Sequence variants of a 93-residue minibinder against D-ribose pyranase

The target was D-ribose pyranase from a Mycoplasmatota bacterium, possibly one domain of the full protein: MFKNAKHLLNSKLNSLIAQLGHFDEITISDAGLPIPKDPSIKVIDLSLIEGIPSFQDVVNAIVENLAIEEMIFASEIKEFNPKNYNQFEKTDIKIRFVNHEEFKQRTHHSKAIIRTGEQTPYANVILICGVNF

The starting minibinder was: SEEILERFKALNRIFREERRAPIKDEKERKRFLTIVGRERLKVAESEEFRRALRELFGESEEEARRFVEQVKEVLRKQLEEEGLDYEEIKRSL

Predicted complex (target, then binder):
């Protein structure tokens, strides 16, 4: 599936993407990130079994189908999970870091949280939507 | 098709909870993990499961089969981490 990232077949993801506008935020999370209790935040839980789908697979699928203006990571990812961060070092997308506590607070602004099966720490990103013009 | 995925997730939770429980009787613990592990493998090898993954993640039979193989690899590792014989359990299906 993720080799053919142009075609997201998950109906909930496709519906979400169709509703997103400029500056809307979504979070792609590892399996352990606390989910805000706010019922207005949509939770799309893709986790199937430990590690599947991976953070990388889900992020890659989303950014192939959604215009992204900025990515926010917890700064801890650089030291404790460089493998999951290093793929973004050469992107043209603006990257910002906040500490993990600030990251968790920021997720309350997300329209949706997409939970992966990822088991490694700090594998979370907030995506700020851009425009496709 | 979502029913098979929910059943699989329930089996995963049961397996995980038993792995984390305080060990009281290792022989009975391994017996229980073998039973649940066999059920997890039975689901993972079913056509219904593969079709559900195709609908959820993939466009092609090849991609769906690839996801099934990834799932089975996780199941194998978890069984072997618990000292269970994956090939023996697989043959019992």
């Amino acid at each position: 599936m993720f080799k053919n990232a142009k075609h997201l077949l998950n109906s909930k993801l496709n519906s979400l993407i169709a509703q997103l506008g400029h500056f809307d935020e979504i979070t792609i999370s590892d399996a352990g990130l606390p989910i805000p209790k706010d019922p207005s935040i949509k939770v799309i839980d893709l986790s199937l079994i430990e590690g599947i789908p991976s953070f990388q697979d889900v992020v890659n699928a989303i950014v192939e189908n959604l215009a992204i203006e900025e990515m926010i990571f917890a700064s801890e990812i650089k030291e404790f999970n460089p493998k999951n961060y290093n793929q973004f070092e050469k992107t043209d997308i603006k990257i910002r870091f906040v500490n993990h506590e600030e990251f968790k607070q920021r997720t309350h602004h997300s329209k949706a949280i997409i939970r992966t099966g990822e088991q490694t720490p700090y594998a979370n990103v907030i995506l700020i939507c851009g425009v496709n013009f | 098709s979502e029913e098979i995925l929910e059943r699989f997730k329930a089996l995963n939770r049961i397996f995980r909870e038993e792995r984390r429980a305080p060990i009281k009787d290792e022989k009975e613990r391994k017996r229980f993990l073998t039973i649940v592990g066999r059920e997890r493998l039975k689901v993972a090898e079913s056509e219904e499961f593969r079709r559900a993954l195709r609908e959820l993640f993939g466009e092609s039979e090849e991609e769906a089969r690839r996801f099934v193989e990834q799932v089975k690899e996780v199941l194998r590792k978890q069984l072997e981490e618990e000292g269970l014989d994956y090939e023996e359990i697989k043959r019992s299906l």

D-ribose pyranase interconverts ring forms of the sugar ribose. The site lay on two neighbouring stretches of the target, the N-terminal segment around H7 and the loop running from L48 to P53, which offers nonpolar side chains (L48, I49, I52, P53) beside the acidic E50. In the starting model, helix 1 of the binder placed F8 and N12 on I49, with the N12 side chain also hydrogen-bonded to the backbone of L48, and paired R16 with E50. In the loop before helix 4, F57 packed on P53 and E59 on H7. On helix 4, V74 covered I49 and I52, and Q78 hydrogen-bonded to E50. All structures and all changes in binding described here were computed, the latter from how favourably a structure-prediction model rated each interface, and nothing was measured. Each variant was compared with the parent sequence, meaning the best design up to that point.

The first variant combined F8Y and R16A, both on helix 1. In the parent sequence F8 packed on I49 and R16 formed a salt bridge with E50. For F8Y with R16A, binding was predicted to deteriorate versus the parent sequence, which was retained. The model did not settle on a reliable arrangement, so new contacts could not be read. Alanine carries no charge to pair with E50, which may have contributed.

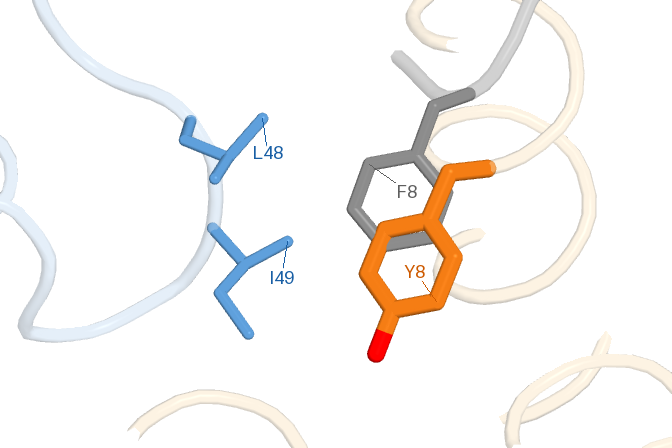
Close-up of F8->Y beside target residues L48 and I49, with the old side chain in gray, the new one in orange and the target in blue. These views use one predicted model apiece and draw its polar contacts as dashes; the text goes by what most predictions agree on, which may be fewer bonds.

The next variant carried V71M and L75W on helix 4. V71 had made light contact with L48, I49 and I52, and L75 with I49. As a result of the two replacements, predicted affinity decreased by a large margin, and the parent sequence stood. Again no trustworthy pose emerged. Both new side chains are larger than the old ones, and crowding is a possible cause.

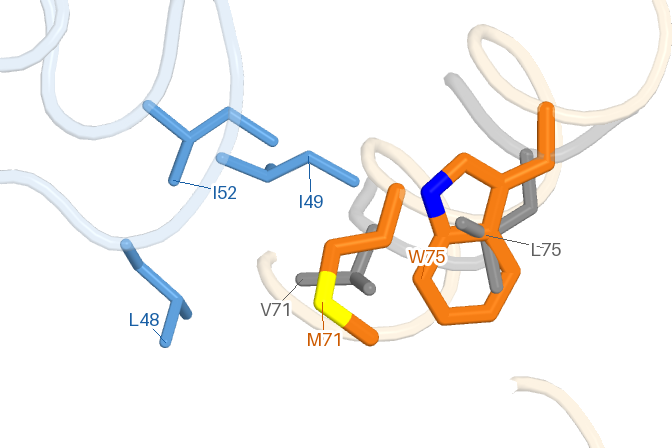
Close-up of V71->M and L75->W, laid onto the pose of the earlier design, with target residues L48, I49 and I52.

G58P and F67L were then tried together. G58, in the loop before helix 4, had only grazed L9, and F67, on helix 4, had only grazed I52. Against the target, this variant was likely better than the parent sequence, and P58 and L67 were carried forward. P58 now packed on L9, while L67 lightly touched I52 and D57. Elsewhere F57 gained contact with D57, N12 lost its packing on I49, and the binder's E63 came close to the like-charged D57. Proline offers L9 a nonpolar surface that glycine lacks, a plausible but unisolated benefit.

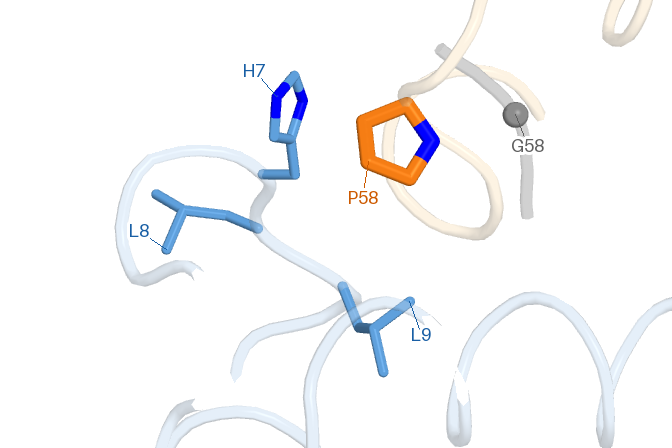
Close-up of G58->P, with the old binder laid onto the new pose, beside target residues H7, L8 and L9.

The following variant paired E2D, near the start of helix 1's chain segment, with P58G, which restored the original glycine. E2 had no steady contact with the target, and P58 packed on L9. Given these replacements, the variant was expected to equal the parent sequence in binding the target, and it was not adopted. D2 still touched nothing steadily, and G58 only brushed H7 and L9. F57 moved from D57 and V58 of the target to L46, and E63 no longer sat near D57. These compensating shifts may explain why losing the proline contact cost little.

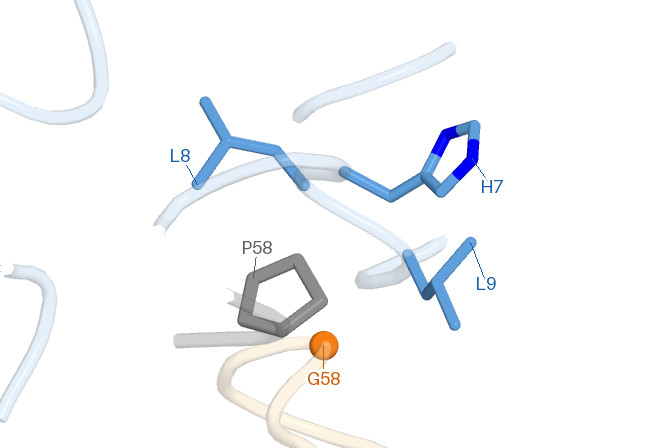
Close-up of P58->G beside target residues H7, L8 and L9.

E63M and Q78V, both on helix 4, came next. E63 sat near D57, a repulsive pairing, and Q78 lightly touched I49 and E50. Within the binder, this double change was predicted to decrease affinity for the target, so the parent sequence was kept. M63 packed on D57, but V78 had no steady contact. Valine cannot hydrogen-bond through its side chain as glutamine can, which may have weakened the region near E50.

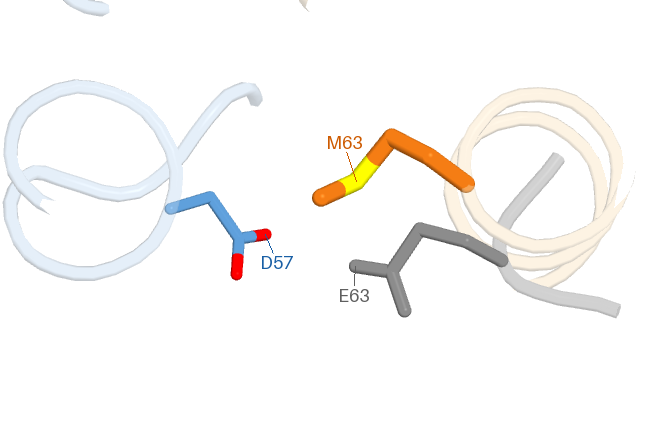
Close-up of E63->M beside target residue D57.

F49I and L56M, both on helix 3, followed. The binder's F49 packed on L48, and L56 packed on N10 and L46. For F49I with L56M, binding was predicted to improve over the parent sequence, and I49 and M56 joined the design. I49 of the binder made no steady contact, whereas M56 kept its packing on L46 and hydrogen-bonded to N10 through its own backbone. N12 packed on the target's I49 again, R16 paired with E50, and R54 packed on L9. F57 left V58, P58 left L9, and E63 moved away from D57. The restored charge pair and the relieved repulsion fit the gain, though neither replacement can be credited alone.

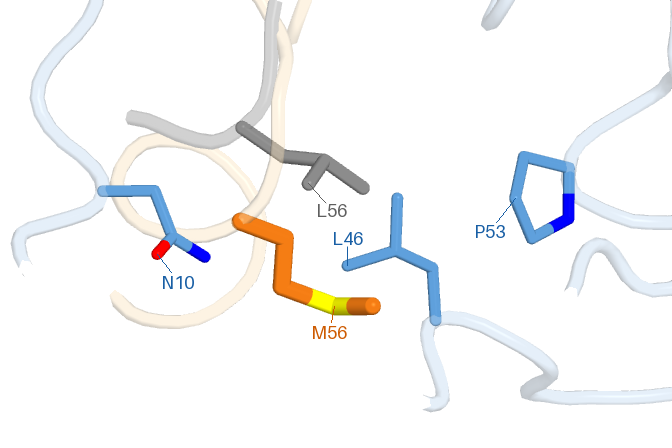
Close-up of L56->M beside target residues N10, L46 and P53.

The loop was then altered by F57E and E59Y. F57 packed on P53 and D57. E59 packed on K6, H7 and L8 and hydrogen-bonded to N65, but also lay near the like-charged E64. As a result of these replacements, predicted affinity decreased sharply, and the parent sequence stood. The binder shifted on the target. E57 only grazed N10, and Y59 packed on F2. P58 gained L9 and V71 gained I49, but R54 lost L9, E55 lost its backbone hydrogen bond to N10, and M56 lost L46. Glutamate is a poor substitute for an aromatic ring on a nonpolar surface, a likely part of the loss.

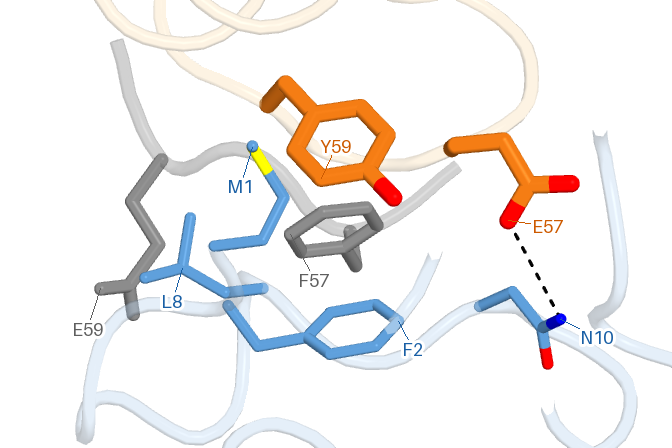
Close-up of F57->E and E59->Y, with the old binder laid onto the new pose, beside target residues M1, F2, L8 and N10.

F57R was next tested with V74T on helix 4. F57 still packed on P53 and D57, and V74 on I49 and I52. Against the target, this variant was likely far worse than the parent sequence, which was retained. R57 only skimmed L9 and D57, and T74 held I49 but not I52. The K9 side chain gained a hydrogen bond to the backbone of D45, and P58 gained L9, while R16 lost E50, R54 lost L9 and E55 lost N10. Both replacements put more polar side chains against largely nonpolar partners, which probably hurt.

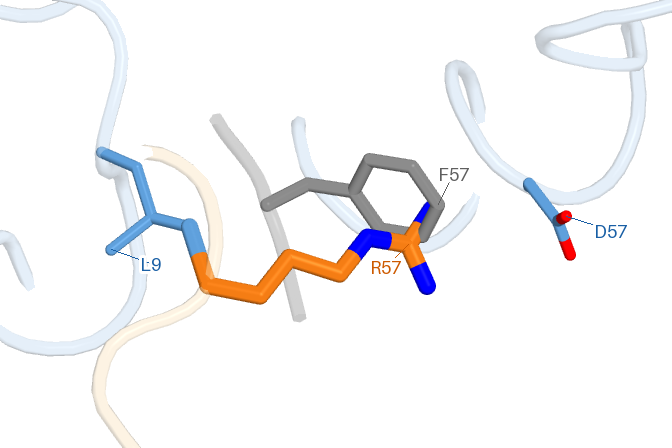
Close-up of F57->R, with the old binder laid onto the new pose, beside target residues L9 and D57.

K9R on helix 1 was combined with V71I on helix 4. K9 packed on L48, and V71 lightly touched L48, I49 and I52. Given these replacements, the variant was expected to fall short of the parent sequence in binding the target, and it was set aside. R9 kept L48 and added a side-chain hydrogen bond to the backbone of S47, I71 packed on I52, F57 reached V58 and A61, and R66 paired with D57. Against this, L53 lost L48, R54 lost L9 and E55 lost N10. The contacts alone do not settle why the losses outweighed the gains.

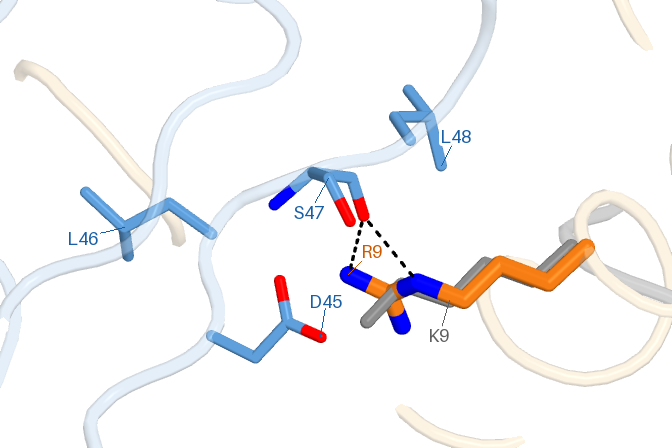
Close-up of K9->R beside target residues D45, L46, S47 and L48.

V71I returned alongside M56L. M56 packed on L46 with its backbone hydrogen-bonded to N10, and V71 made the same light contacts as before. Within the binder, this pair of changes was predicted to decrease affinity for the target, and the parent sequence remained. L56 only lightly touched L8 and L46, without the bond to N10, while I71 packed on I52. R16 lost E50, L53 lost L48 and R54 lost L9. Leucine's shorter side chain may have reached L46 less well.

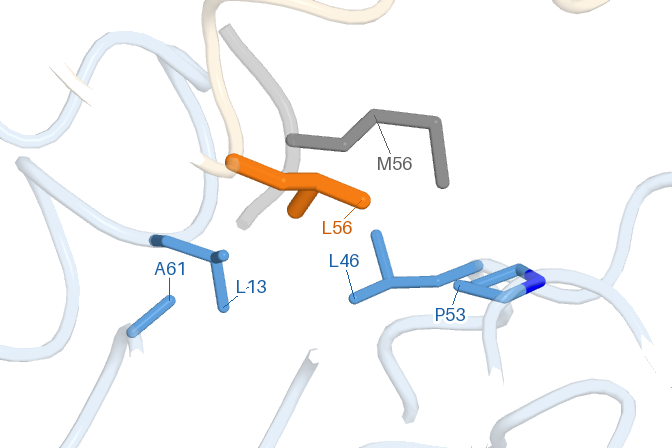
Close-up of M56->L, with the old binder laid onto the new pose, beside target residues L13, L46, P53 and A61.

V71I was also paired with K77R, again on helix 4. V71 made its usual light contacts, and K77 had no steady contact. For V71I with K77R, binding was predicted to deteriorate versus the parent sequence, which was kept. I71 packed on I52 and R77 touched nothing steadily. E2 gained hydrogen bonds to S11 and L5 gained packing on L48, but R16 lost E50, L53 lost L48 and R54 lost L9. The last two losses accompanied V71I in all three pairings, so the bulkier isoleucine may have disturbed the neighbouring fit.

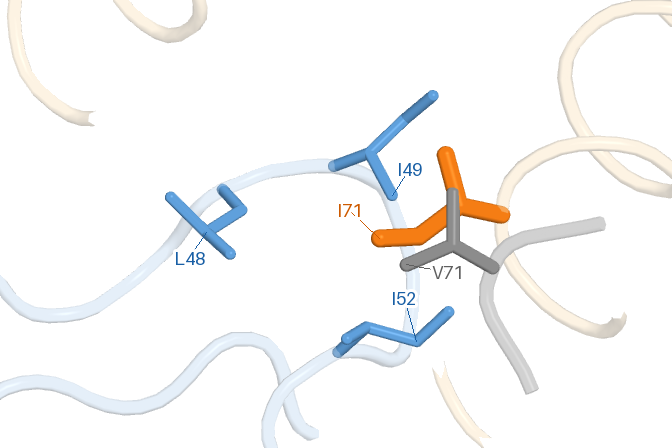
Close-up of V71->I beside target residues L48, I49 and I52.

N12R on helix 1 was joined with E59R in the loop. The N12 side chain hydrogen-bonded to the backbone of L48 and packed on I49, while E59 packed on K6, H7 and L8, bonded to N65 and sat near E64. As a result of these replacements, predicted affinity decreased by a wide margin, and neither was adopted. R12 paired with E50 and R59 with E64, and F8 gained I49. However, R16 lost E50, E55 lost N10 and V74 lost I52. At E50, one arginine appears simply to have replaced another, at the cost of the bond to L48.

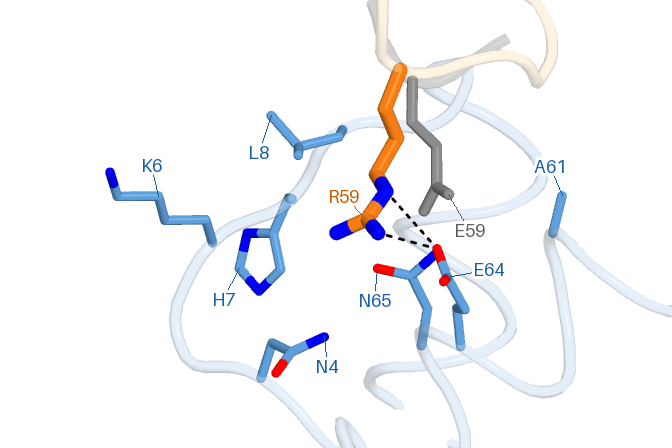
Close-up of E59->R beside target residues N4, K6, H7, L8, A61, E64 and N65.

L53R on helix 3 was tried with E59A. L53 packed on L48, and E59 held the contacts just described. Against the target, this variant was likely much worse than the parent sequence, which stood. R53 had no steady contact, and A59 made a backbone-to-backbone hydrogen bond with L8. K9 bonded to the backbone of D45, R16 packed on E50 and V71 on I52, but M56 lost both N10 and L46, and Q70 lost I52. A charged arginine is ill suited to replace leucine against L48, a probable contributor.

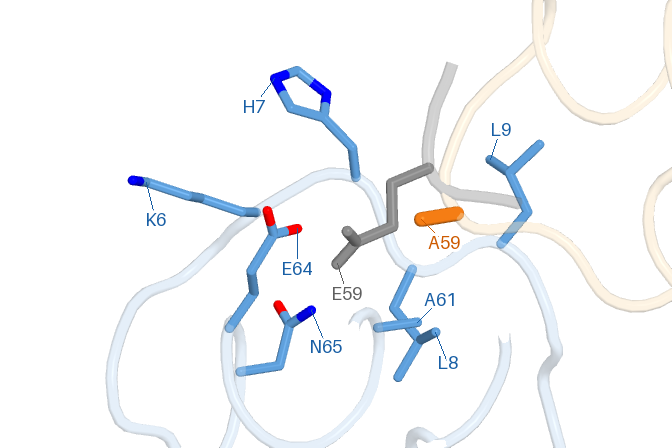
Close-up of E59->A beside target residues K6, H7, L8, L9, A61, E64 and N65.

E59L was then combined with Q70E on helix 4. E59 had its earlier contacts, including the unfavourable proximity to E64, and Q70 packed on I52. Given these replacements, the variant was expected to surpass the parent sequence in binding the target, and L59 and E70 were carried forward. The binder shifted. L59 packed on M1 and H7, while E70 packed on M1 and hydrogen-bonded to its backbone through the side chain. K9 paired with D45 and bonded to the backbone of S47, and R40 paired with E50. F8 and K9 lost their packing on L48, and R54 lost L9. Removing the like charge near E64 may have helped, but the two replacements were not separated.

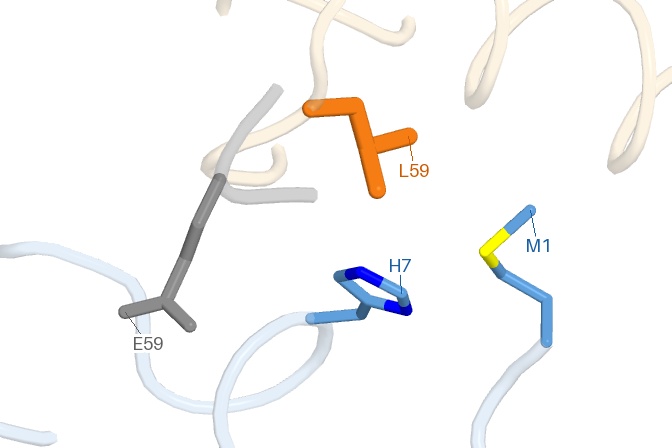
Close-up of E59->L, with the old binder laid onto the new pose, beside target residues M1 and H7.

N12V was paired with P58Y. The N12 side chain hydrogen-bonded to the backbone of L48, and P58 packed on H7, L9 and N10. Within the binder, these changes were predicted to lower affinity for the target greatly, and the parent sequence was retained. V12 packed on I49 and Y58 on N10 and S11. The K9 pairing with D45, the R40 pairing with E50 and the M56 backbone bond to N10 all disappeared. Valine's side chain cannot replace the hydrogen bond made by asparagine, which may explain part of the loss.

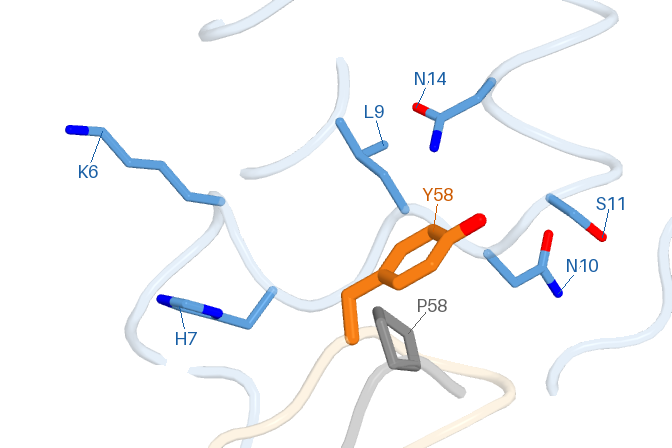
Close-up of P58->Y beside target residues K6, H7, L9, N10, S11 and N14.

E63L and R66M, on helix 4, followed. E63 now packed on M1 and H7 and hydrogen-bonded to H7, and R66 packed on M1. For E63L with R66M, binding was predicted to deteriorate severely versus the parent sequence, which was kept. L63 packed on H7 alone and M66 had no steady contact. F8 gained L48, but the K9, R40 and M56 interactions named above were lost again. Leucine cannot hydrogen-bond to H7 through its side chain, one likely weakness.

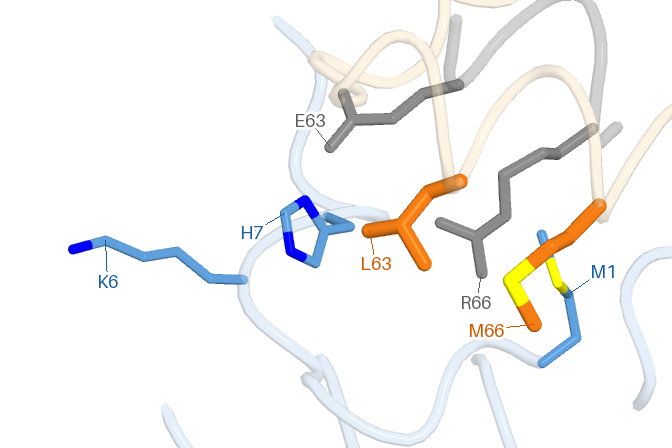
Close-up of E63->L and R66->M beside target residues M1, K6 and H7.

The last variant joined E18V on helix 1 with M56L. E18 had no steady contact, and M56 packed on L46 and L48 with its backbone bonded to N10. As a result of these replacements, predicted affinity decreased, and the parent sequence stood. V18 also made no steady contact. L56 kept the backbone bond but not the packing, and F57 lost L48. The shorter leucine side chain again offers a plausible reason.

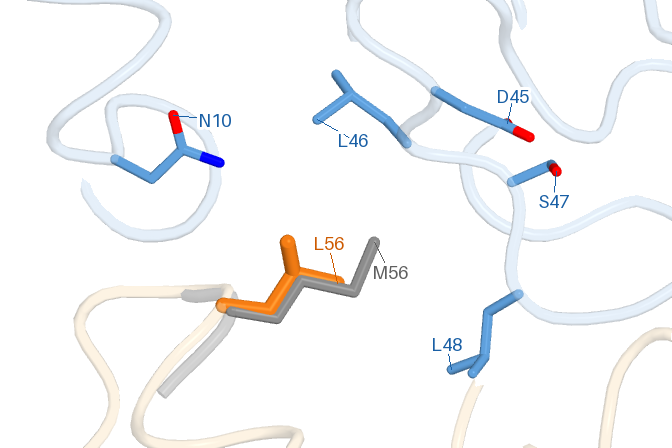
Close-up of M56->L beside target residues N10, D45, L46, S47 and L48.

The best design overall was therefore the one that gained L59 and E70, on top of P58, L67, I49 and M56. It was predicted to bind far better than the starting minibinder, and its sequence was: SEEILERFKALNRIFREERRAPIKDEKERKRFLTIVGRERLKVAESEEIRRALREMFPLSEEEARRLVEEVKEVLRKQLEEEGLDYEEIKRSL

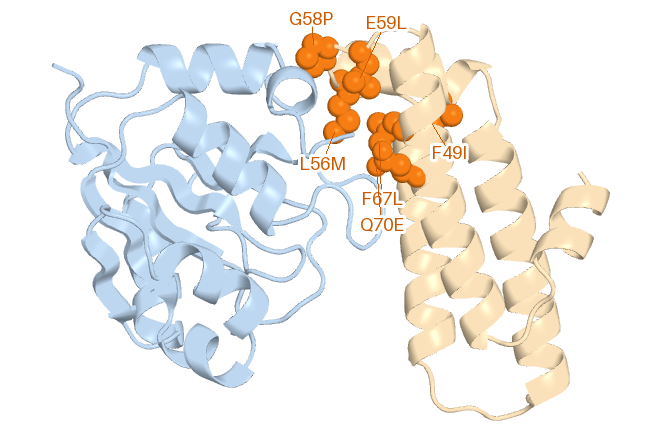
The whole final complex, with the target in pale blue, the binder in pale orange and the side chains that differ from the start shown as orange spheres.

Taken together, the predictions favoured a binder that joins nonpolar packing to a few well-placed polar contacts. Around L46, L48, I49 and I52, the final model relied on L53, M56, F57, L67, V71, V74 and L75. Position 56 favoured methionine, since both returns to leucine were predicted to be worse, though each came with another replacement. Position 71 favoured valine: isoleucine fell short in three pairings and methionine in one. Position 57 favoured an aromatic side chain, as variants with glutamate or arginine there did far worse, and arginine at 53 or threonine at 74 also appeared only in much weaker variants.

The polar contacts were equally specific. N12 served the backbone of L48, and variants with arginine or valine there were much weaker. R16 and R40 met the acidic E50, Q78 also bonded to it, and K9 met D45. Near the target's N-terminus, L59 packed on M1 and H7, E63 bonded to H7, R66 packed on M1 and E70 bonded to the M1 backbone. Position 58 tolerated glycine about as well as proline in an earlier parent sequence, whereas tyrosine appeared only in a much weaker variant. The predictions thus advise against charged side chains at the nonpolar positions, against nonpolar ones at N12, E63 and Q78, and against added bulk at V71. Because the replacements were made in pairs, these preferences remain inferences about single positions, and whether any of the designs binds is still unknown.